Side-chain preferences of a minibinder against a ribonuclease P protein

The target was the protein component of ribonuclease P, the enzyme that trims the 5′ leader from precursor tRNA, from Candidatus Falkowbacteria. Its binding site comprised strands and flanking helices, where aromatic and aliphatic side chains lay among several lysines.

Target sequence: MLPKANRLLKKEDFQKAWKGGGSFYTKNLGFKLRKTTNTTLKLGVVVSNKISKLATVRNKIKRQIREAVHSHIKDIAPGGYDLVIIALPNILKKPLEDIRKDVVIALNCFKILKK

Starting sequence of the 85-residue binder: SKKEELIEFLANRIGFFLVDALFEESDYDEDEVADVIVDINSIAVEALKKGKSPESIVEILSKKYGKGHSEPIKKALEEVEEELQ

The binder met this surface with its first two helices and the loop between them. Every structure and outcome reported here was a model's prediction rather than an experimental result. Each mutant was built on and compared with the best design at that point, termed the parent sequence.

(1) The first mutant changed glutamate 8 to glutamine in the first helix and serine 42 to arginine in the second. Glu8 had grazed target Lys27 and Asn90, and Ser42 target Pro89. Introducing the pair raised the predicted affinity, and both swaps were kept. Gln8 packed against target Lys27, while Arg42 lay against target Pro89 and hydrogen-bonded to the backbone of Lys50. Arginine's reach may have helped, although neither swap was tested alone.

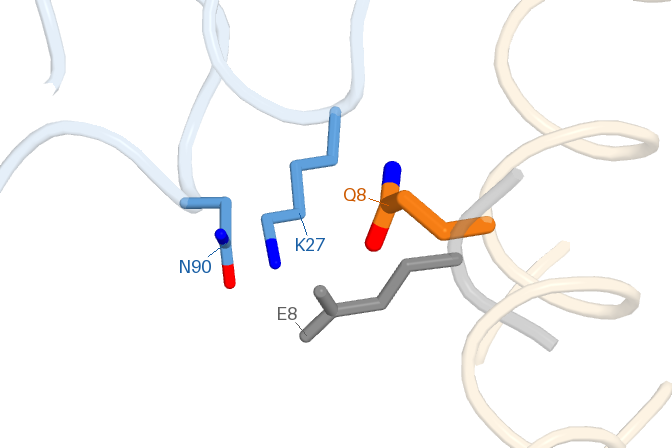
Binder glutamate 8 to glutamine, with the old side chain in gray, the new one in orange, and target Lys27 and Asn90 in blue. Here and below, any dashes link polar atoms that lie close in one sampled model; a bond that most other predictions lack is treated as absent in the text.

(2) This mutant combined phenylalanine 16 to tryptophan, glutamate 30 to isoleucine, valine 33 to tyrosine and alanine 34 to tyrosine. Phe16, in the first helix, had contacted target Trp18, Gly30 and Lys32, while the second-helix residues together covered target Phe14, Trp18, Val46, Ser48 and Ile86. Predicted binding went down sharply, and the mutant was discarded. No reliable complex could be modelled, possibly because three enlarged side chains overfilled a close-fitting interface.

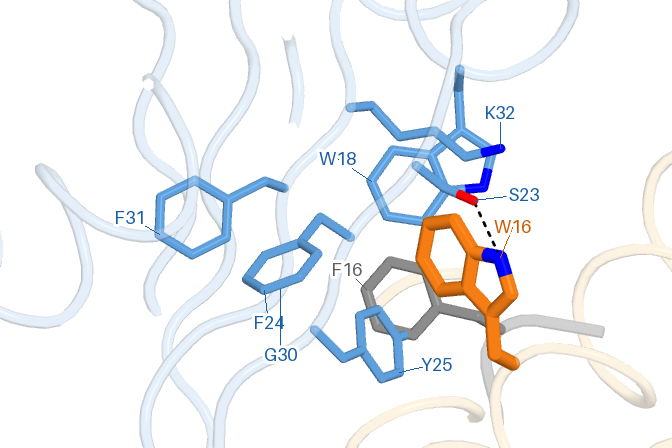
Binder phenylalanine 16 to tryptophan, near target Trp18, Tyr25, Gly30 and Lys32.

(3) A single swap, glutamate 30 to methionine, replaced a residue that had rested on target Phe14 and Val46. Given this change, the model expected essentially unaltered binding, and the parent sequence stood. Met30 touched target Phe14 and Trp18, binder Tyr28 gained contact with that tryptophan, and binder Val33 lost contact with the phenylalanine. The gains and losses apparently cancelled.

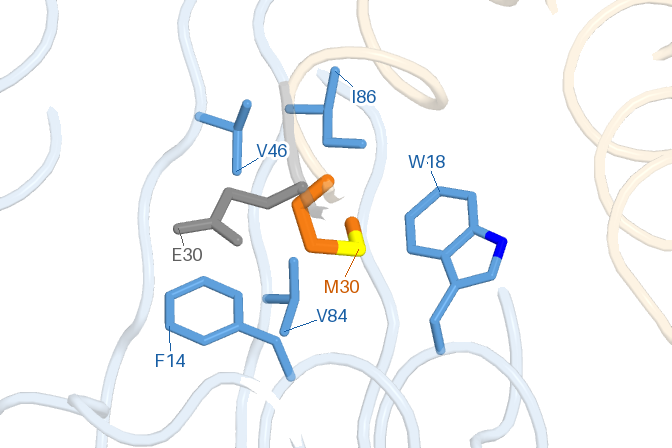
Binder glutamate 30 to methionine, near target Phe14, Trp18 and Val46.

(4) Glutamate 24 to threonine was paired with alanine 34 to asparagine. Glu24, in the first helix, had only brushed target Lys19, whereas Ala34 sat against target Val46, Ser48 and Ile86. Computed binding deteriorated greatly relative to the parent sequence, which was retained. The model could not place this binder with confidence. A larger, polar group in the tight space at position 34 seemed the likelier cause.

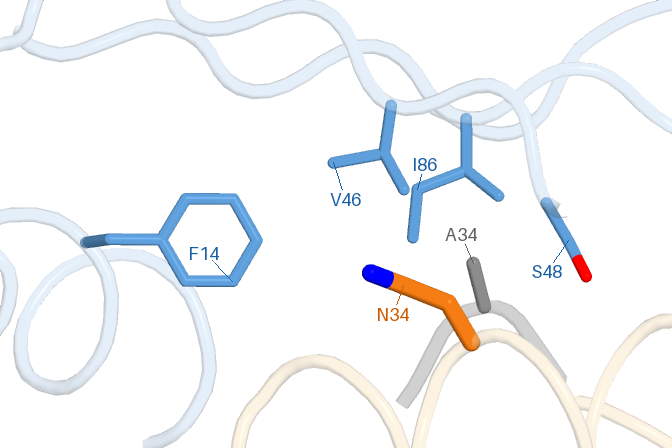
Binder alanine 34 to asparagine, near target Phe14, Val46, Ser48 and Ile86.

(5) In the loop, tyrosine 28 to methionine altered a residue that had formed a backbone hydrogen bond with target Gln15. Introducing methionine increased the predicted affinity, and this mutant became the parent sequence. Met28 itself scarcely reached Gln15, but binder Phe23 now packed against target Gln15 and Lys19. The benefit was therefore probably indirect, with a flexible side chain letting the nearby ring settle.

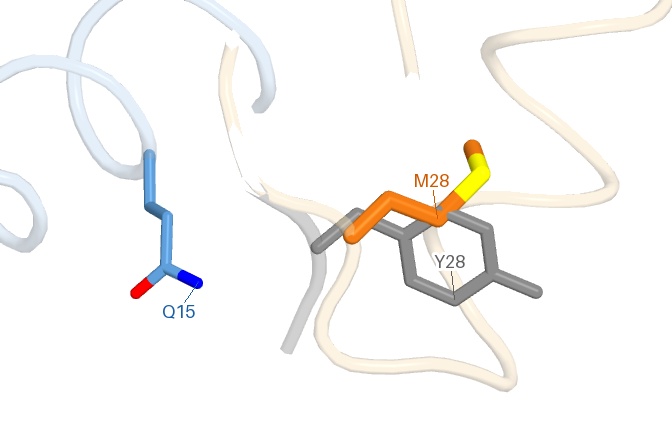
Binder tyrosine 28 to methionine, beside target Gln15.

(6) Asparagine 12 to glycine was combined with glutamate 30 to alanine. Asn12, in the first helix, had touched target Tyr25 and Leu88 and hydrogen-bonded to the Thr26 backbone, while Glu30 lay on target Phe14 and Val46. Modelled binding went up, and both swaps were carried forward. Gly12 only skimmed target Leu88, and Ala30 still met Phe14. These reduced contacts did not explain the gain, though relief of crowding or of polar-group burial was conceivable.

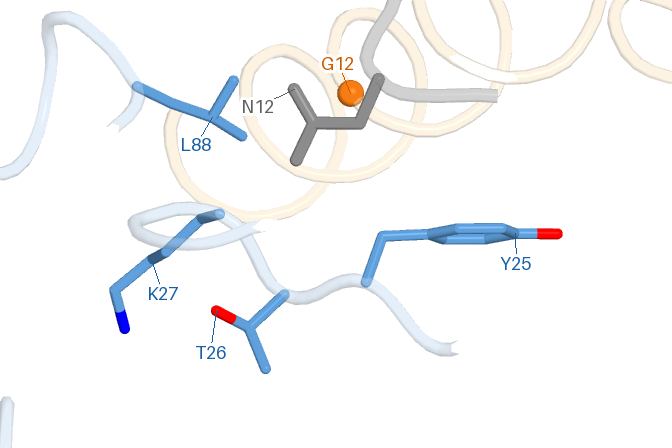
Binder asparagine 12 to glycine, near target Tyr25, Thr26, Lys27 and Leu88.

(7) Aspartate 20 to asparagine neutralised a first-helix residue that had hydrogen-bonded to target Trp18 and formed a salt bridge with Lys32. Given this swap, the model expected diminished binding, so aspartate stayed. Asn20 hydrogen-bonded to both partners but could not form the ion pair, suggesting that the charge contributed in this parent sequence.

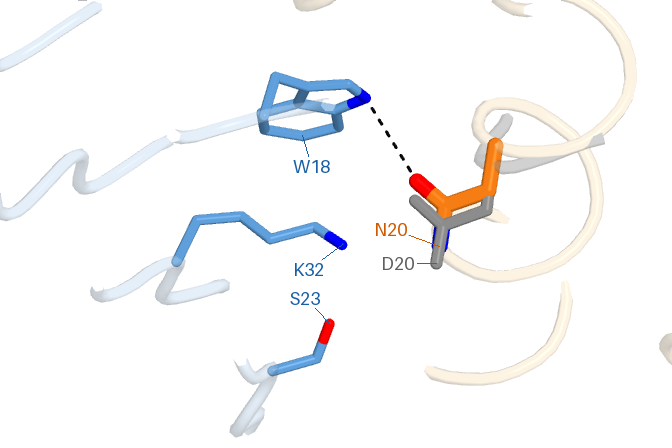
Binder aspartate 20 to asparagine, near target Trp18, Ser23 and Lys32.

(8) The next mutant carried glutamate 5 to aspartate, aspartate 27 to proline, aspartate 29 to serine and isoleucine 37 to methionine. Glu5 had formed a salt bridge with target Lys27, the loop aspartates had hardly touched the target, and Ile37, in the second helix, had contacted target Trp18 and Ile86. Predicted binding improved over the parent sequence, and all four were adopted. Asp5 and Met37 kept their predecessors' partners, Pro27 and Ser29 remained peripheral, and binder Phe16 gained packing against target Ser23 and Lys32. A stiffer loop or better-fitting methionine might have contributed, but no single swap could be credited.

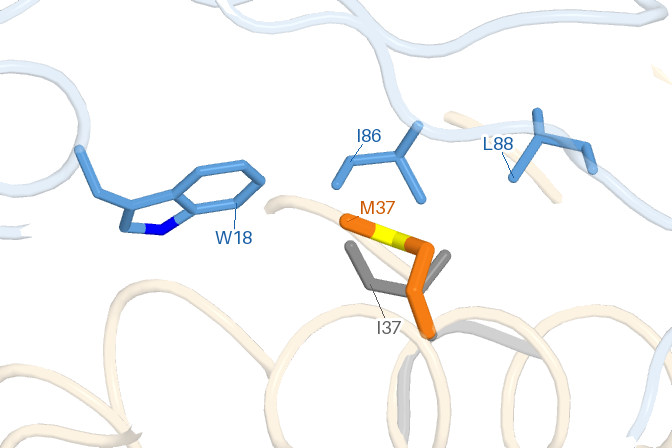
Binder isoleucine 37 to methionine, near target Trp18, Ile86 and Leu88.

(9) Aspartate 39 to tryptophan replaced a second-helix residue that had lain against target Lys50 in a salt bridge. Introducing tryptophan lowered the predicted affinity, and the swap was dropped. Trp39 found no lasting partner, so an ion pair had apparently been surrendered without compensation.

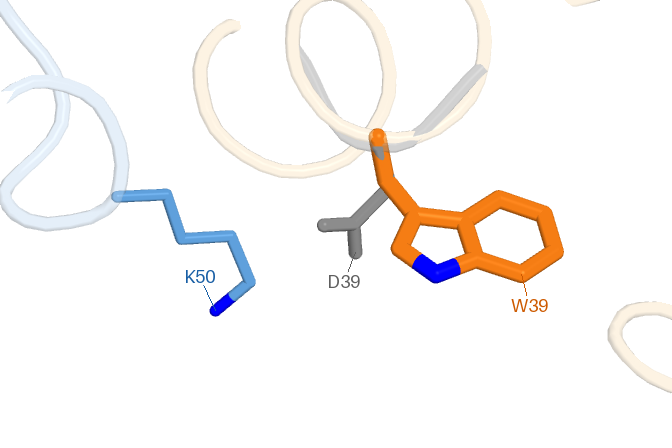
Binder aspartate 39 to tryptophan, beside target Lys50.

(10) Arginine 13 to serine was paired with valine 38 to alanine. From the first helix, Arg13 had packed against and hydrogen-bonded to target Tyr25; from the second, Val38 had contacted target Lys50, Ile51 and Pro89. Computed binding went down, and neither swap was kept. Ser13 preserved both interactions, whereas Ala38 fell almost out of reach of its neighbours. Lost hydrophobic packing was a plausible cause, although a cost from serine could not be excluded.

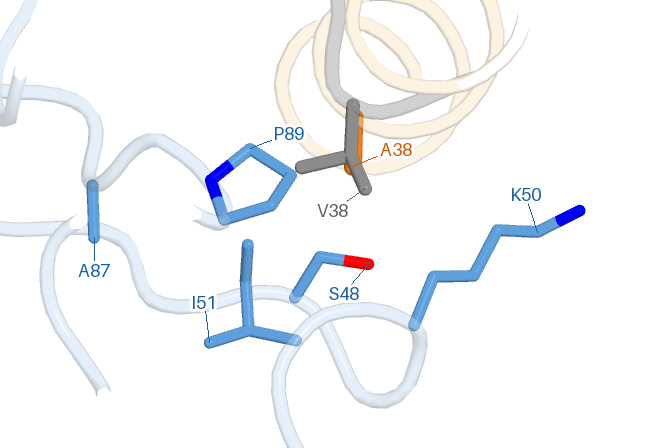
Binder valine 38 to alanine, near target Ser48, Lys50, Ile51 and Pro89.

(11) Alanine 34 to leucine changed only the residue facing target Val46, Ser48 and Ile86. Given leucine, the model expected greatly diminished binding, and alanine was retained. Leu34 touched the same residues, but binder Asp39 lost its salt bridge with target Lys50, and binder Phe16 lost target Ser23. New contacts from binder Asp35 and Met37 did not compensate. The extra bulk probably shifted the helix, a reading consistent with the mutants carrying tyrosine or asparagine here.

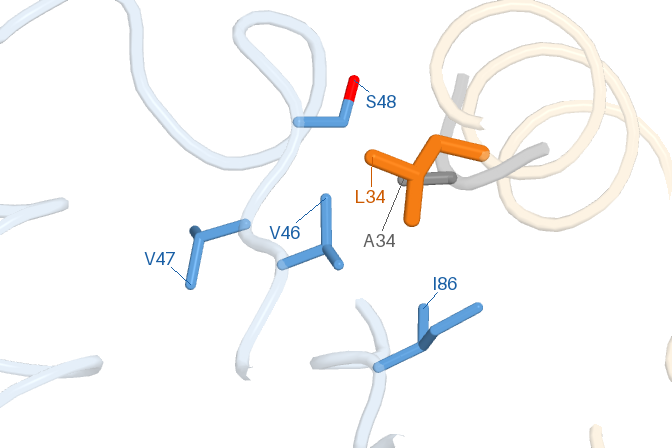
Binder alanine 34 to leucine, near target Val46, Val47, Ser48 and Ile86.

(12) Aspartate 20 to asparagine recurred in the updated parent sequence, where Asp20 still engaged target Trp18 and Lys32. Predicted binding held about steady, and the swap was not adopted. Asn20 again hydrogen-bonded to both without a salt bridge. These contacts did not explain the difference from mutant 7, leaving the value of the charge uncertain.

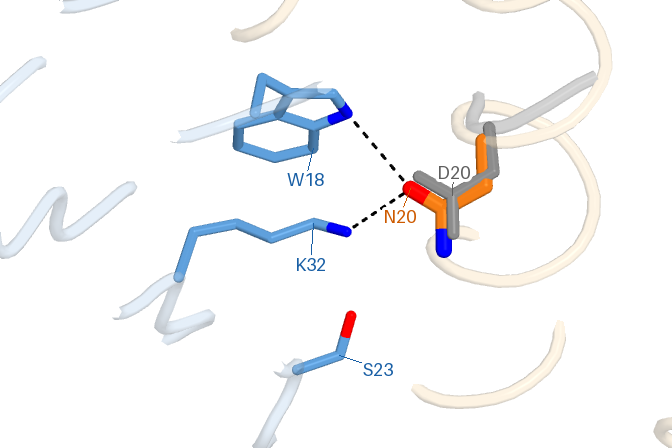
Binder aspartate 20 to asparagine, with target Trp18, Ser23 and Lys32.

(13) Arginine 13 to serine was next combined with valine 58 to alanine. Arg13 had engaged target Tyr25, while Val58, in the third helix, had no persistent target contact. Introducing both reduced the predicted affinity, and the parent sequence stood. Ser13 still packed against and hydrogen-bonded to the tyrosine, and Ala58 stayed out of contact. The cost might have come from serine's smaller surface or from poorer packing within the binder.

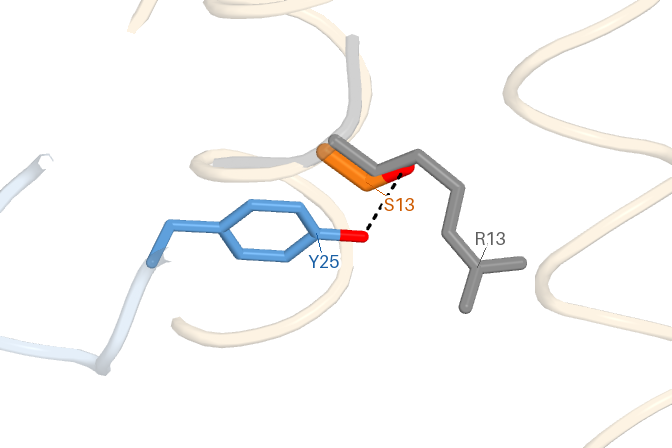
Binder arginine 13 to serine, beside target Tyr25.

(14) Phenylalanine 23 to leucine accompanied arginine 42 to methionine. Phe23, late in the first helix, had spanned target Gln15, Trp18 and Lys19, and Arg42 had engaged target Pro89 and the Lys50 backbone. Modelled binding fell, and the mutant was set aside. Leu23 retained only Trp18, Met42 only Pro89, and binder Ala34 lost target Ser48. Either the missing ring or methionine's inability to donate a side-chain hydrogen bond could have been responsible.

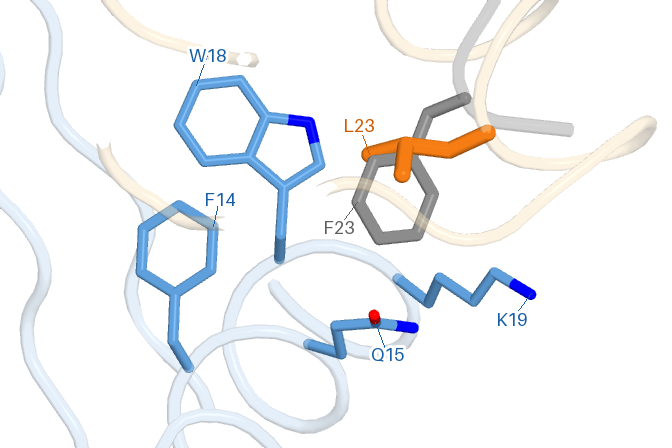
Binder phenylalanine 23 to leucine, near target Phe14, Gln15, Trp18 and Lys19.

(15) This mutant combined glutamine 8 to phenylalanine, arginine 13 to isoleucine, phenylalanine 23 to tyrosine and proline 27 to glutamate. On the target, Lys27 and Asn90 had met the glutamine, Tyr25 the arginine, and Gln15, Trp18 and Lys19 the phenylalanine; the proline had grazed Gln15. Given these swaps, the model expected weaker binding, and none was kept. Phe8, Tyr23 and Glu27 preserved those contacts, but Ile13 lost its hold on the target. Binder Asp5 also lost packing against target Lys27, and binder Met28 a backbone hydrogen bond it had by then formed with Gln15. These losses may have outweighed a new contact between binder Asn41 and target Leu88.

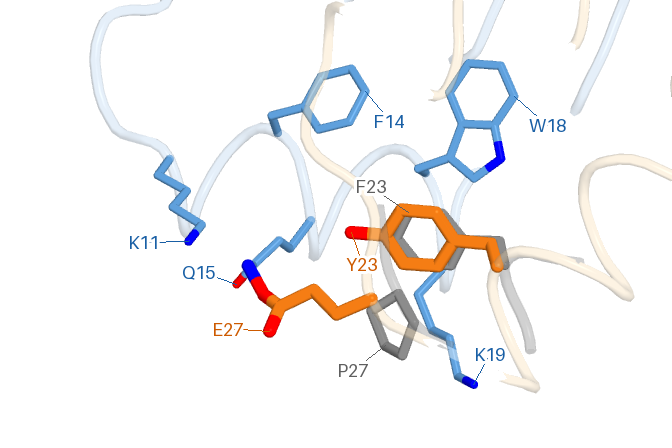
Binder phenylalanine 23 to tyrosine and proline 27 to glutamate, near target Gln15, Trp18 and Lys19.

(16) Asparagine 41 to tryptophan was paired with arginine 42 to proline. Both original residues had rested on target Pro89, with Arg42 also hydrogen-bonding to the target's Lys50 backbone. Computed binding deteriorated severely against the parent sequence, which was retained. Trp41 contacted target Leu88 and Pro89, but Pro42 made no stable contact. Binder Met37 traded target Trp18 for Leu88, and binder Asp5 and Gln8 lost packing. Proline plausibly distorted the helix, although tryptophan's bulk may also have displaced it.

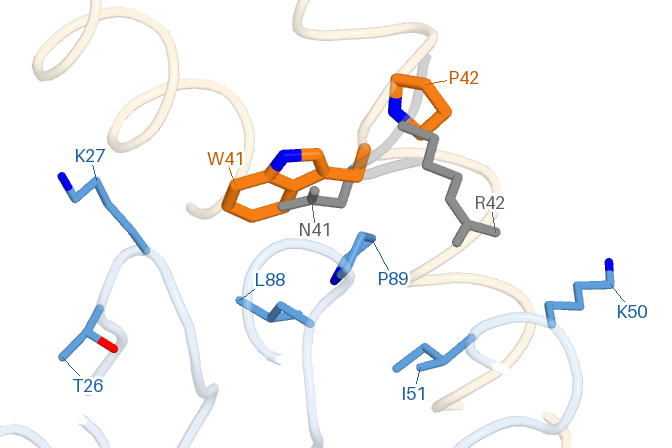
Binder asparagine 41 to tryptophan and arginine 42 to proline, near target Lys50, Leu88 and Pro89.

The best design overall was mutant 8, which was predicted to bind far better than the starting design. It differed from the start in carrying Asp5, Gln8, Gly12, Pro27, Met28, Ser29, Ala30, Met37 and Arg42.

Final sequence: SKKEDLIQFLAGRIGFFLVDALFEESPMSADEVADVMVDINRIAVEALKKGKSPESIVEILSKKYGKGHSEPIKKALEEVEEELQ

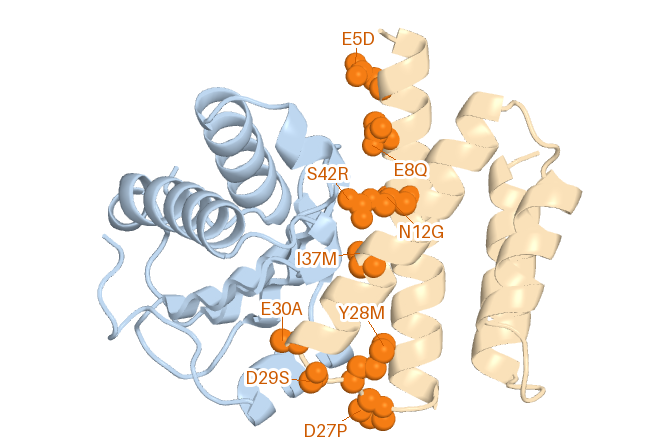
The whole final complex, with the target in pale blue, the binder in pale orange, and side chains that differ from the start as orange spheres.

Taken together, the predictions favored a hydrophobic centre, with binder Phe16, Val19, Phe23, Val33 and Met37 around target Trp18, and binder Val38 against target Ile51 and Pro89. The clearest preference was for a small side chain at binder position 34, facing target Val46 and Ile86, while methionine was preferred to tyrosine at loop position 28. Around this centre, the favored design placed acidic residues at positions 5, 20 and 39 opposite target Lys27, Lys32 and Lys50, with the evidence firmest for Asp39. Its arginines at 13 and 42 engaged target Tyr25 and the Lys50 backbone, although these, like the small residues at 12 and 30, were supported only by combined swaps. The predictions argued against enlarging position 34 or replacing Asp39 with a bulky aromatic and, less directly, against shrinking positions 23 and 38 or placing proline within the second helix.